Engineer: The target is a bacterial polymerase nucleotidyl transferase domain-containing protein: METPQDIERKLKAVKSYLQDEFGVEQIGYFGSFANGNYRDDSDLDVLVAFRRKIGWKFFDLKDYLESAIGRKVDLVTEGSLRKQWKQAILQQVKYV

The starting nanobody, numbered sequentially like the target, is: EVQLVESGGGVVQPGGSLRLSCAASGFTFTIIRSYWYRQAAGIERELIASINSDGDAYHVDSVKGRFTISRDNSENTMYLQMNSLRAEDTGLYYCASLYLDNSPILRLLKYWGQGTLVTVSS

Analyst: All structures and binding outcomes here are computed predictions, not measurements.

Engineer: How should the binder's Y35→D variant rank against the starting design?

Analyst: Far below it in predicted binding. Y35, in CDR1, hydrogen-bonds to target D60, and the variant has no reliable placement on the target. Aspartate is much shorter and shares D60's negative charge, so it probably cannot replace that bond. The start remains the parent, the design that further edits build on.

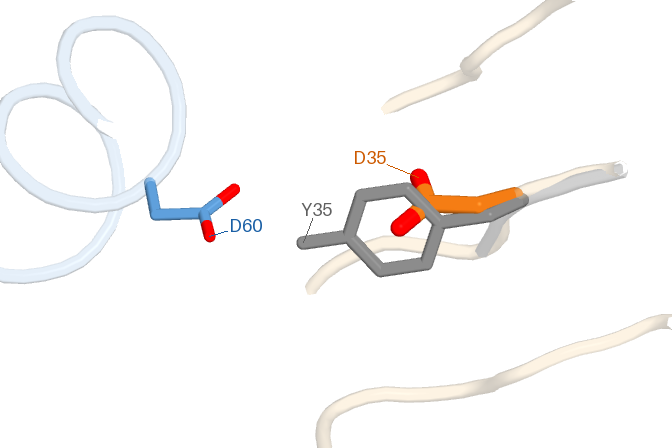
Binder edit Y35→D near target D60, with the old side chain gray, the new one orange and target residues blue. These views use one predicted model apiece and draw its polar contacts as dashes; the text goes by what most predictions agree on, which may be fewer bonds.

Engineer: What happens to binding with R107→K and L108→N together?

Analyst: It likely drops sharply. Both CDR3 residues rest against target Y17, and L108 also meets target F22 and Y64. The new contacts are uncertain. A polar asparagine plausibly suits that aromatic patch poorly, but its effect cannot be separated from the lysine's.

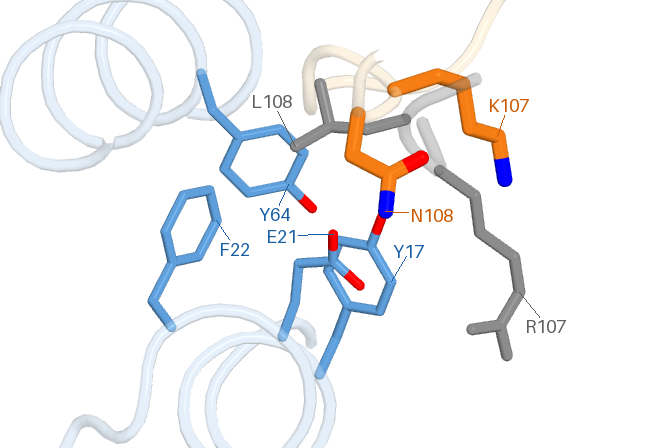
R107→K and L108→N with target Y17, E21, F22 and Y64.

Engineer: Does L106→F make this a weaker binder?

Analyst: Yes, it is predicted to be weaker. L106, in CDR3, only grazes target Y64, S67 and A68, and the variant's position is unresolved. The ring may be hard to accommodate, though such light contacts do not explain the loss.

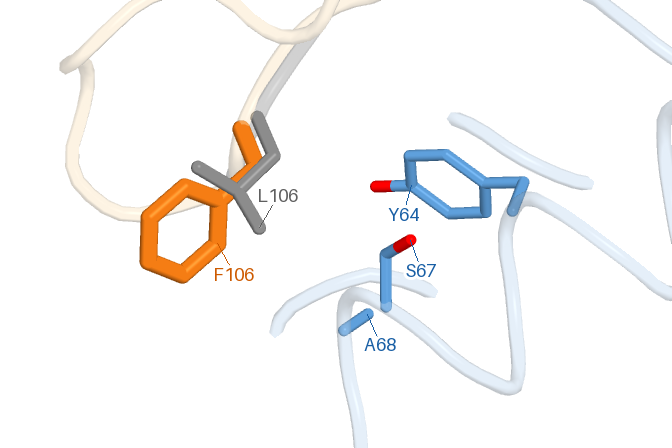
L106→F beside target Y64, S67 and A68.

Engineer: Does I105→L compromise recognition of the target?

Analyst: Yes, severely, in the prediction. I105, in CDR3, lies against target V14 and Y17, with a backbone hydrogen bond to target Y64. No dependable arrangement emerges with leucine. It is similar in size and hydrophobicity but branches farther from the backbone, which suggests that shape matters here.

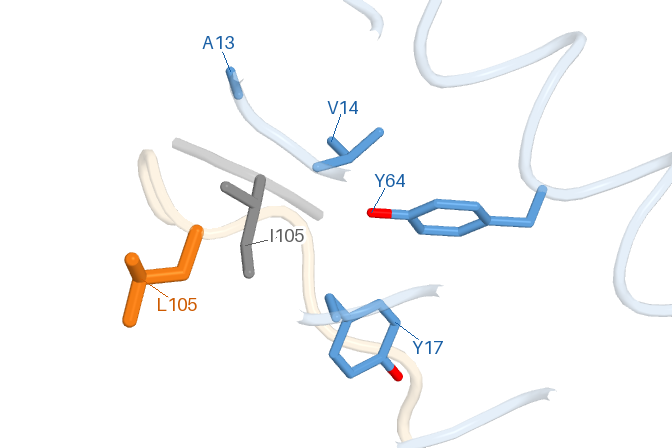
I105→L with target A13, V14, Y17 and Y64.

Engineer: Could Y35→N weaken the interaction?

Analyst: Yes, it likely weakens it greatly, and the bound geometry becomes uncertain. Asparagine is neutral and can donate hydrogen bonds, yet it loses as aspartate does. Both probably lack the reach that brings tyrosine's hydroxyl to target D60.

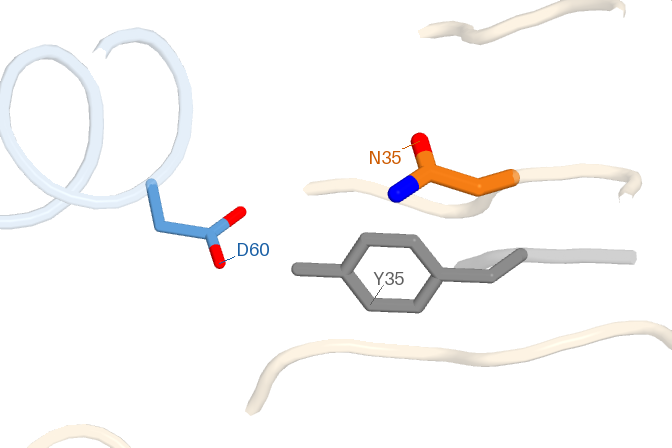
Y35→N near target D60.

Engineer: Would I32→Q with L106→D bind better or worse than the parent?

Analyst: Much worse, by prediction. I32, in CDR1, leans on target D63, while L106 skims the target. Both edits trade hydrocarbon for polar groups, which may cost packing, but there is no trustworthy complex to inspect and neither edit can be singled out.

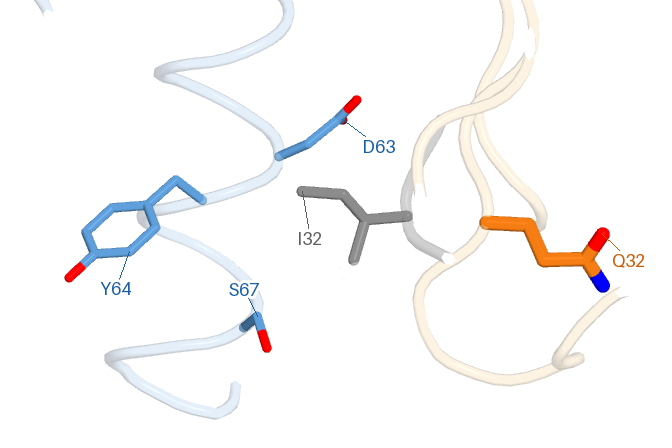
I32→Q with target D63, Y64 and S67.

Engineer: Where should R33→Y rank against the parent?

Analyst: Far lower in expected binding. R33, in CDR1, forms a salt bridge with target D63. Tyrosine's contacts are unresolved, but it has no positive charge to offer the aspartate, a likely reason for the loss. The parent is still the starting design.

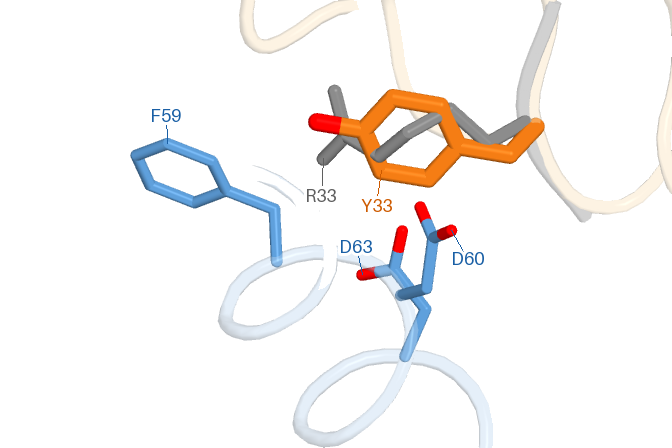
R33→Y with target F59, D60 and D63.

Engineer: What does D54→K do to binding?

Analyst: Binding likely rises a great deal. D54, in CDR2, forms a salt bridge with target K72 but sits close to the negative charge of target E66. Lysine gives up the K72 bridge and pairs with E66 instead. Turning that repulsion into attraction appears to outweigh the lost bridge, on a surface that also carries the acidic D60 and D63. This variant becomes the parent.

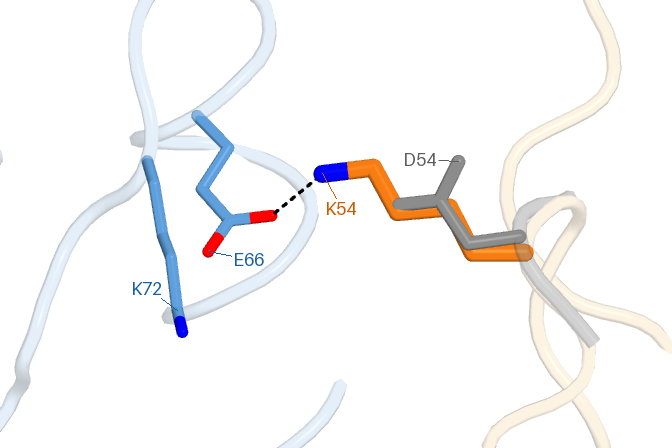
D54→K with target E66 and K72.

Engineer: Is the binder weaker with I32→R?

Analyst: Yes, it is predicted to be far weaker, with no clear binding arrangement. I32 touches target D63, so a positive charge might seem suitable. The result suggests that compact nonpolar packing matters more at this position than matching a nearby charge.

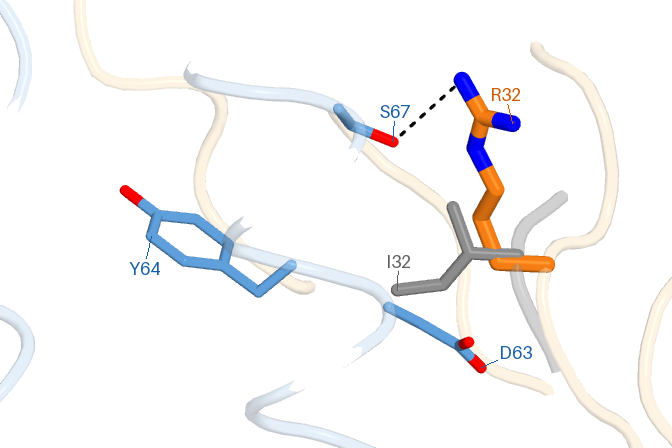
I32→R beside target D63, Y64 and S67.

Engineer: Do Y58→L and L108→M together compromise recognition?

Analyst: No, predicted recognition improves. In this parent, Y58 of CDR2 contacts target F59, whereas leucine meets both W56 and F59. In CDR3, M108 keeps the backbone hydrogen bond to target Y17 and the packing against Y17, F22 and Y64, and also reaches target E21. Leucine and the flexible methionine may fit these aromatic patches more closely, though either edit could supply the gain. Both are carried forward.

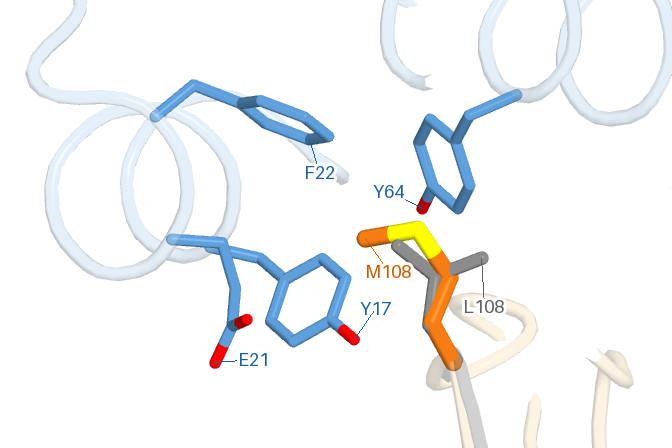
L108→M with target Y17, E21, F22 and Y64.

Engineer: Could I32→V with L106→F weaken the interaction?

Analyst: Yes, a large loss is expected. In the parent, I32 contacts target D63 and L106 rests on target S67, but the variant cannot be placed reliably. Valine may be too short to pack well, although L106→F already loses alone in an earlier parent, so valine's share is unclear.

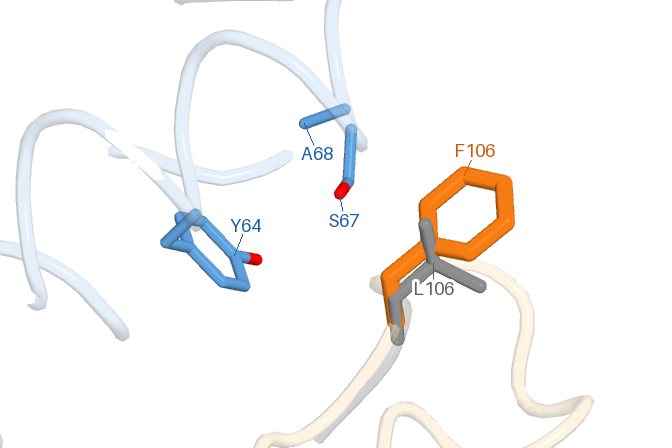
L106→F with target Y64, S67 and A68.

Engineer: Would N52→H bind better or worse than the parent?

Analyst: Far worse, as modelled. N52, in CDR2, both hydrogen-bonds to target D63 and sits snugly against it. Histidine's contacts are uncertain, but its larger, rigid ring may be unable to reproduce the small amide's geometry.

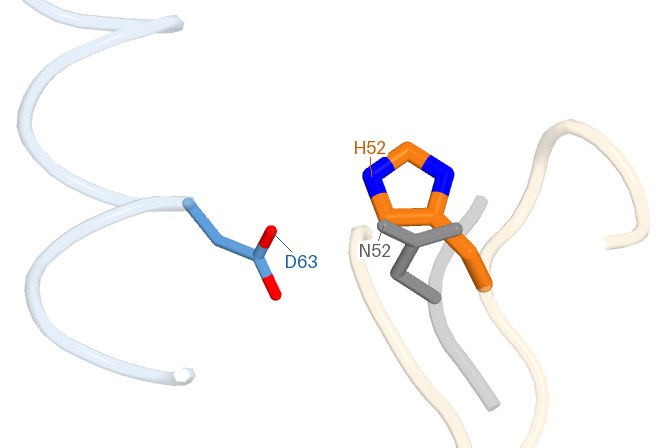
N52→H near target D63.

Engineer: How should R33→N with Y35→N rank?

Analyst: Far below the parent in computed binding, with no settled position on the target. The edits replace the side chains that form the salt bridge to target D63 and the hydrogen bond and packing at target D60. Short, neutral amides probably cannot fill those roles, and Y35→N is already costly alone.

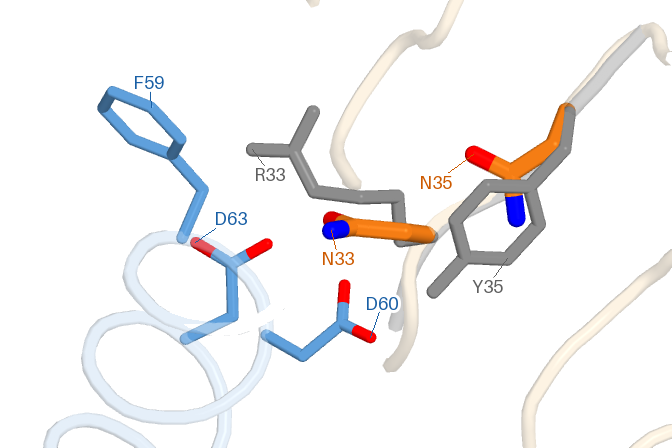
R33→N and Y35→N with target F59, D60 and D63.

Engineer: What happens to binding in the I32→L variant?

Analyst: It likely goes up. Leucine keeps the contact with target D63 and adds packing against target Y64. Moving the branch outward seems to bring nonpolar surface within reach of that ring. The same swap loses at binder position 105, so its value depends on the surroundings. L32 joins the parent.

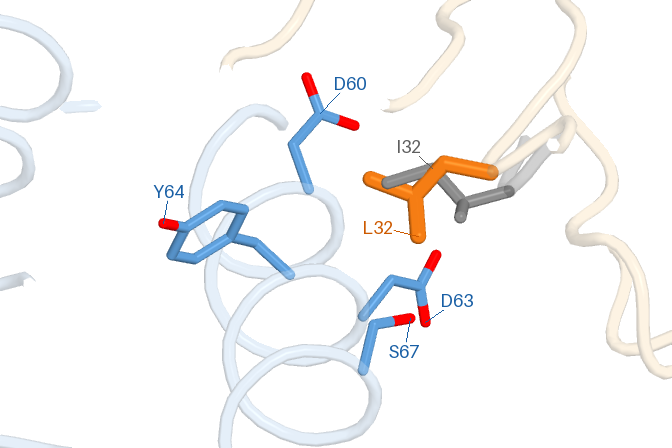
I32→L with target D60, D63, Y64 and S67.

Engineer: Does N52→R make a weaker binder?

Analyst: Yes, predicted binding is weaker. Arginine still lies against target D63 and replaces the hydrogen bond with salt bridges to target D63 and E66. However, it comes close to the positive charge of target K62, and binder K54 loses its own bridge to E66. Those costs apparently exceed the gains, and N52 stays.

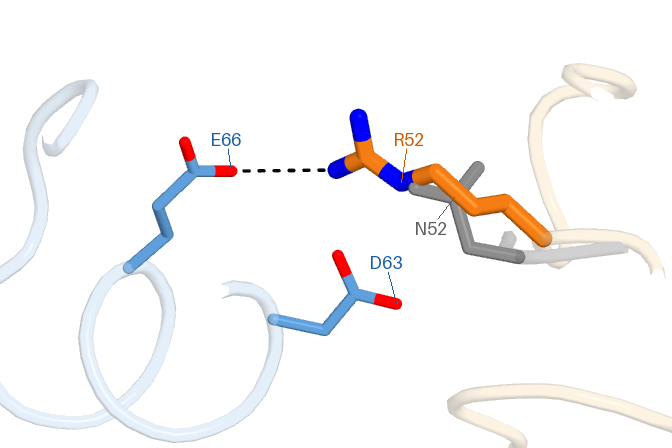
N52→R with target D63 and E66.

Engineer: Is recognition compromised by N52→Y with K54→H?

Analyst: Yes, it is expected to suffer badly. In the parent, N52 bonds to target D63 and K54 pairs with target E66, while the variant's contacts cannot be assigned. Bulky tyrosine and mostly neutral histidine could each disrupt one of those links.

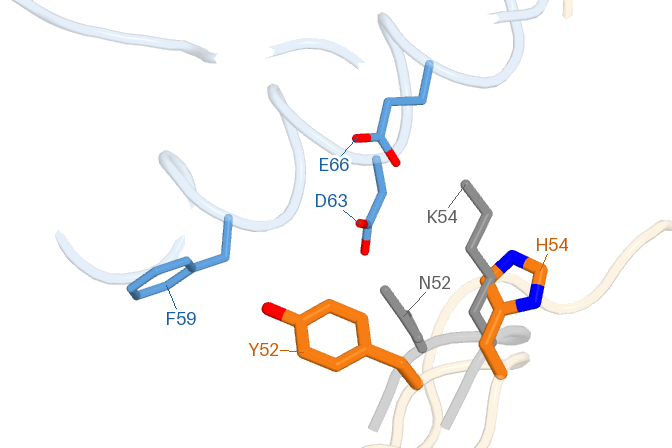
N52→Y and K54→H with target F59, D63 and E66.

Engineer: Could N52→M with R107→V weaken the interaction?

Analyst: Yes, it likely weakens it sharply, leaving no convincing bound arrangement. Methionine cannot donate asparagine's hydrogen bond to target D63, and valine lacks the long chain that R107 lays against target Y17. Either or both may be responsible.

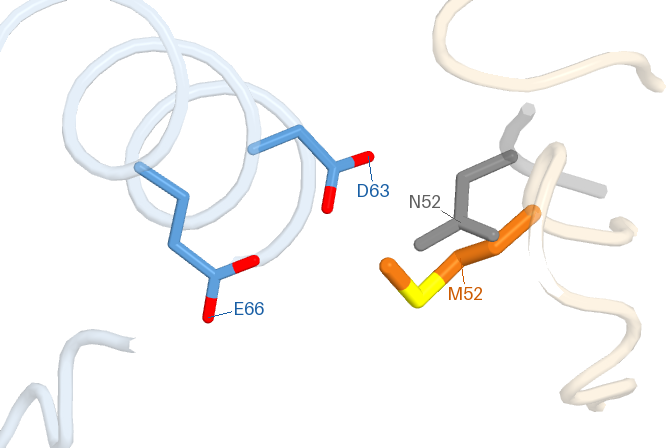
N52→M near target D63 and E66.

Engineer: Would L32→Y with R33→Y bind better or worse?

Analyst: Much worse than the parent, by prediction, and where the tyrosines would sit is unclear. They replace L32's packing against target D63 and Y64 and R33's salt bridge to D63. R33→Y loses heavily alone, so this says little about tyrosine at position 32. Neither edit is kept.

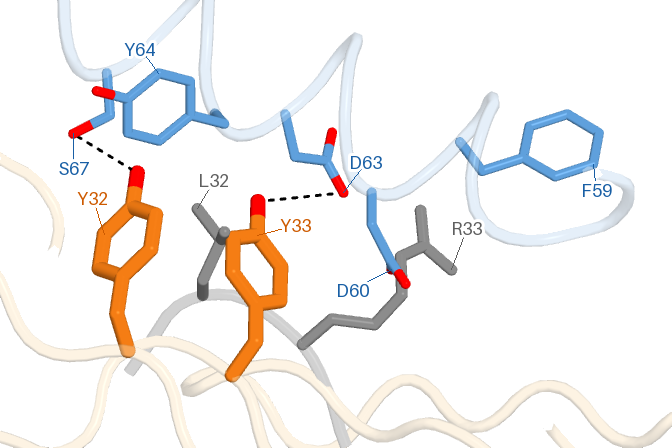
L32→Y and R33→Y with target F59, D60, D63, Y64 and S67.

Engineer: Which design ranks best overall?

Analyst: The one carrying I32→L, D54→K, Y58→L and L108→M. It is predicted to bind far better than the start, and its interface is modelled with confidence. Its sequence is: EVQLVESGGGVVQPGGSLRLSCAASGFTFTILRSYWYRQAAGIERELIASINSKGDALHVDSVKGRFTISRDNSENTMYLQMNSLRAEDTGLYYCASLYLDNSPILRMLKYWGQGTLVTVSS

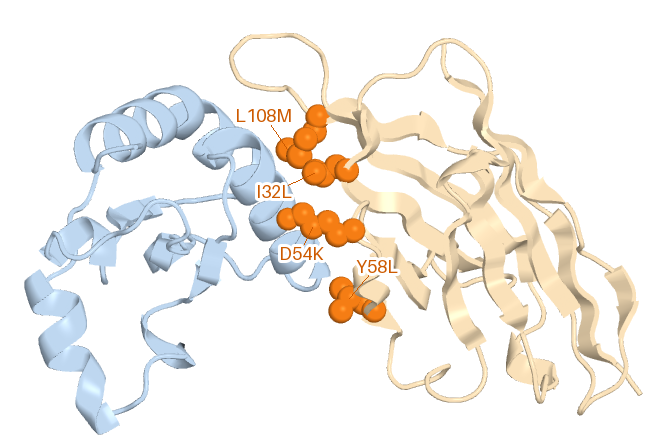
The whole final complex, with the target pale blue, the binder pale orange and side chains that differ from the start as orange spheres.

Engineer: What does this target want from a binder?

Analyst: Along the target's acidic helix, the predictions favor precisely placed partners: binder Y35 reaching target D60, binder R33 and the small amide N52 at target D63, and a positive K54 opposite target E66.

Around the target's aromatic residues, they favor nonpolar side chains of suitable shape. Binder L32 and L100 meet target Y64, and binder I105 fits target V14 and Y17. Binder L58 and M108, favored as a pair, cover the target's W56 and F59 patch and its Y17, F22 and Y64 patch respectively. Binder R107 adds packing at target Y17, as framework L47 and V60 do at target W56.

The predictions argue against shortening binder Y35, removing R33's charge, enlarging N52, leaving an acid at 54, or placing arginine at 32, leucine at 105 or phenylalanine at 106. They favor added positive charge where it finds an acidic partner without approaching a like charge or displacing an existing pairing with that partner.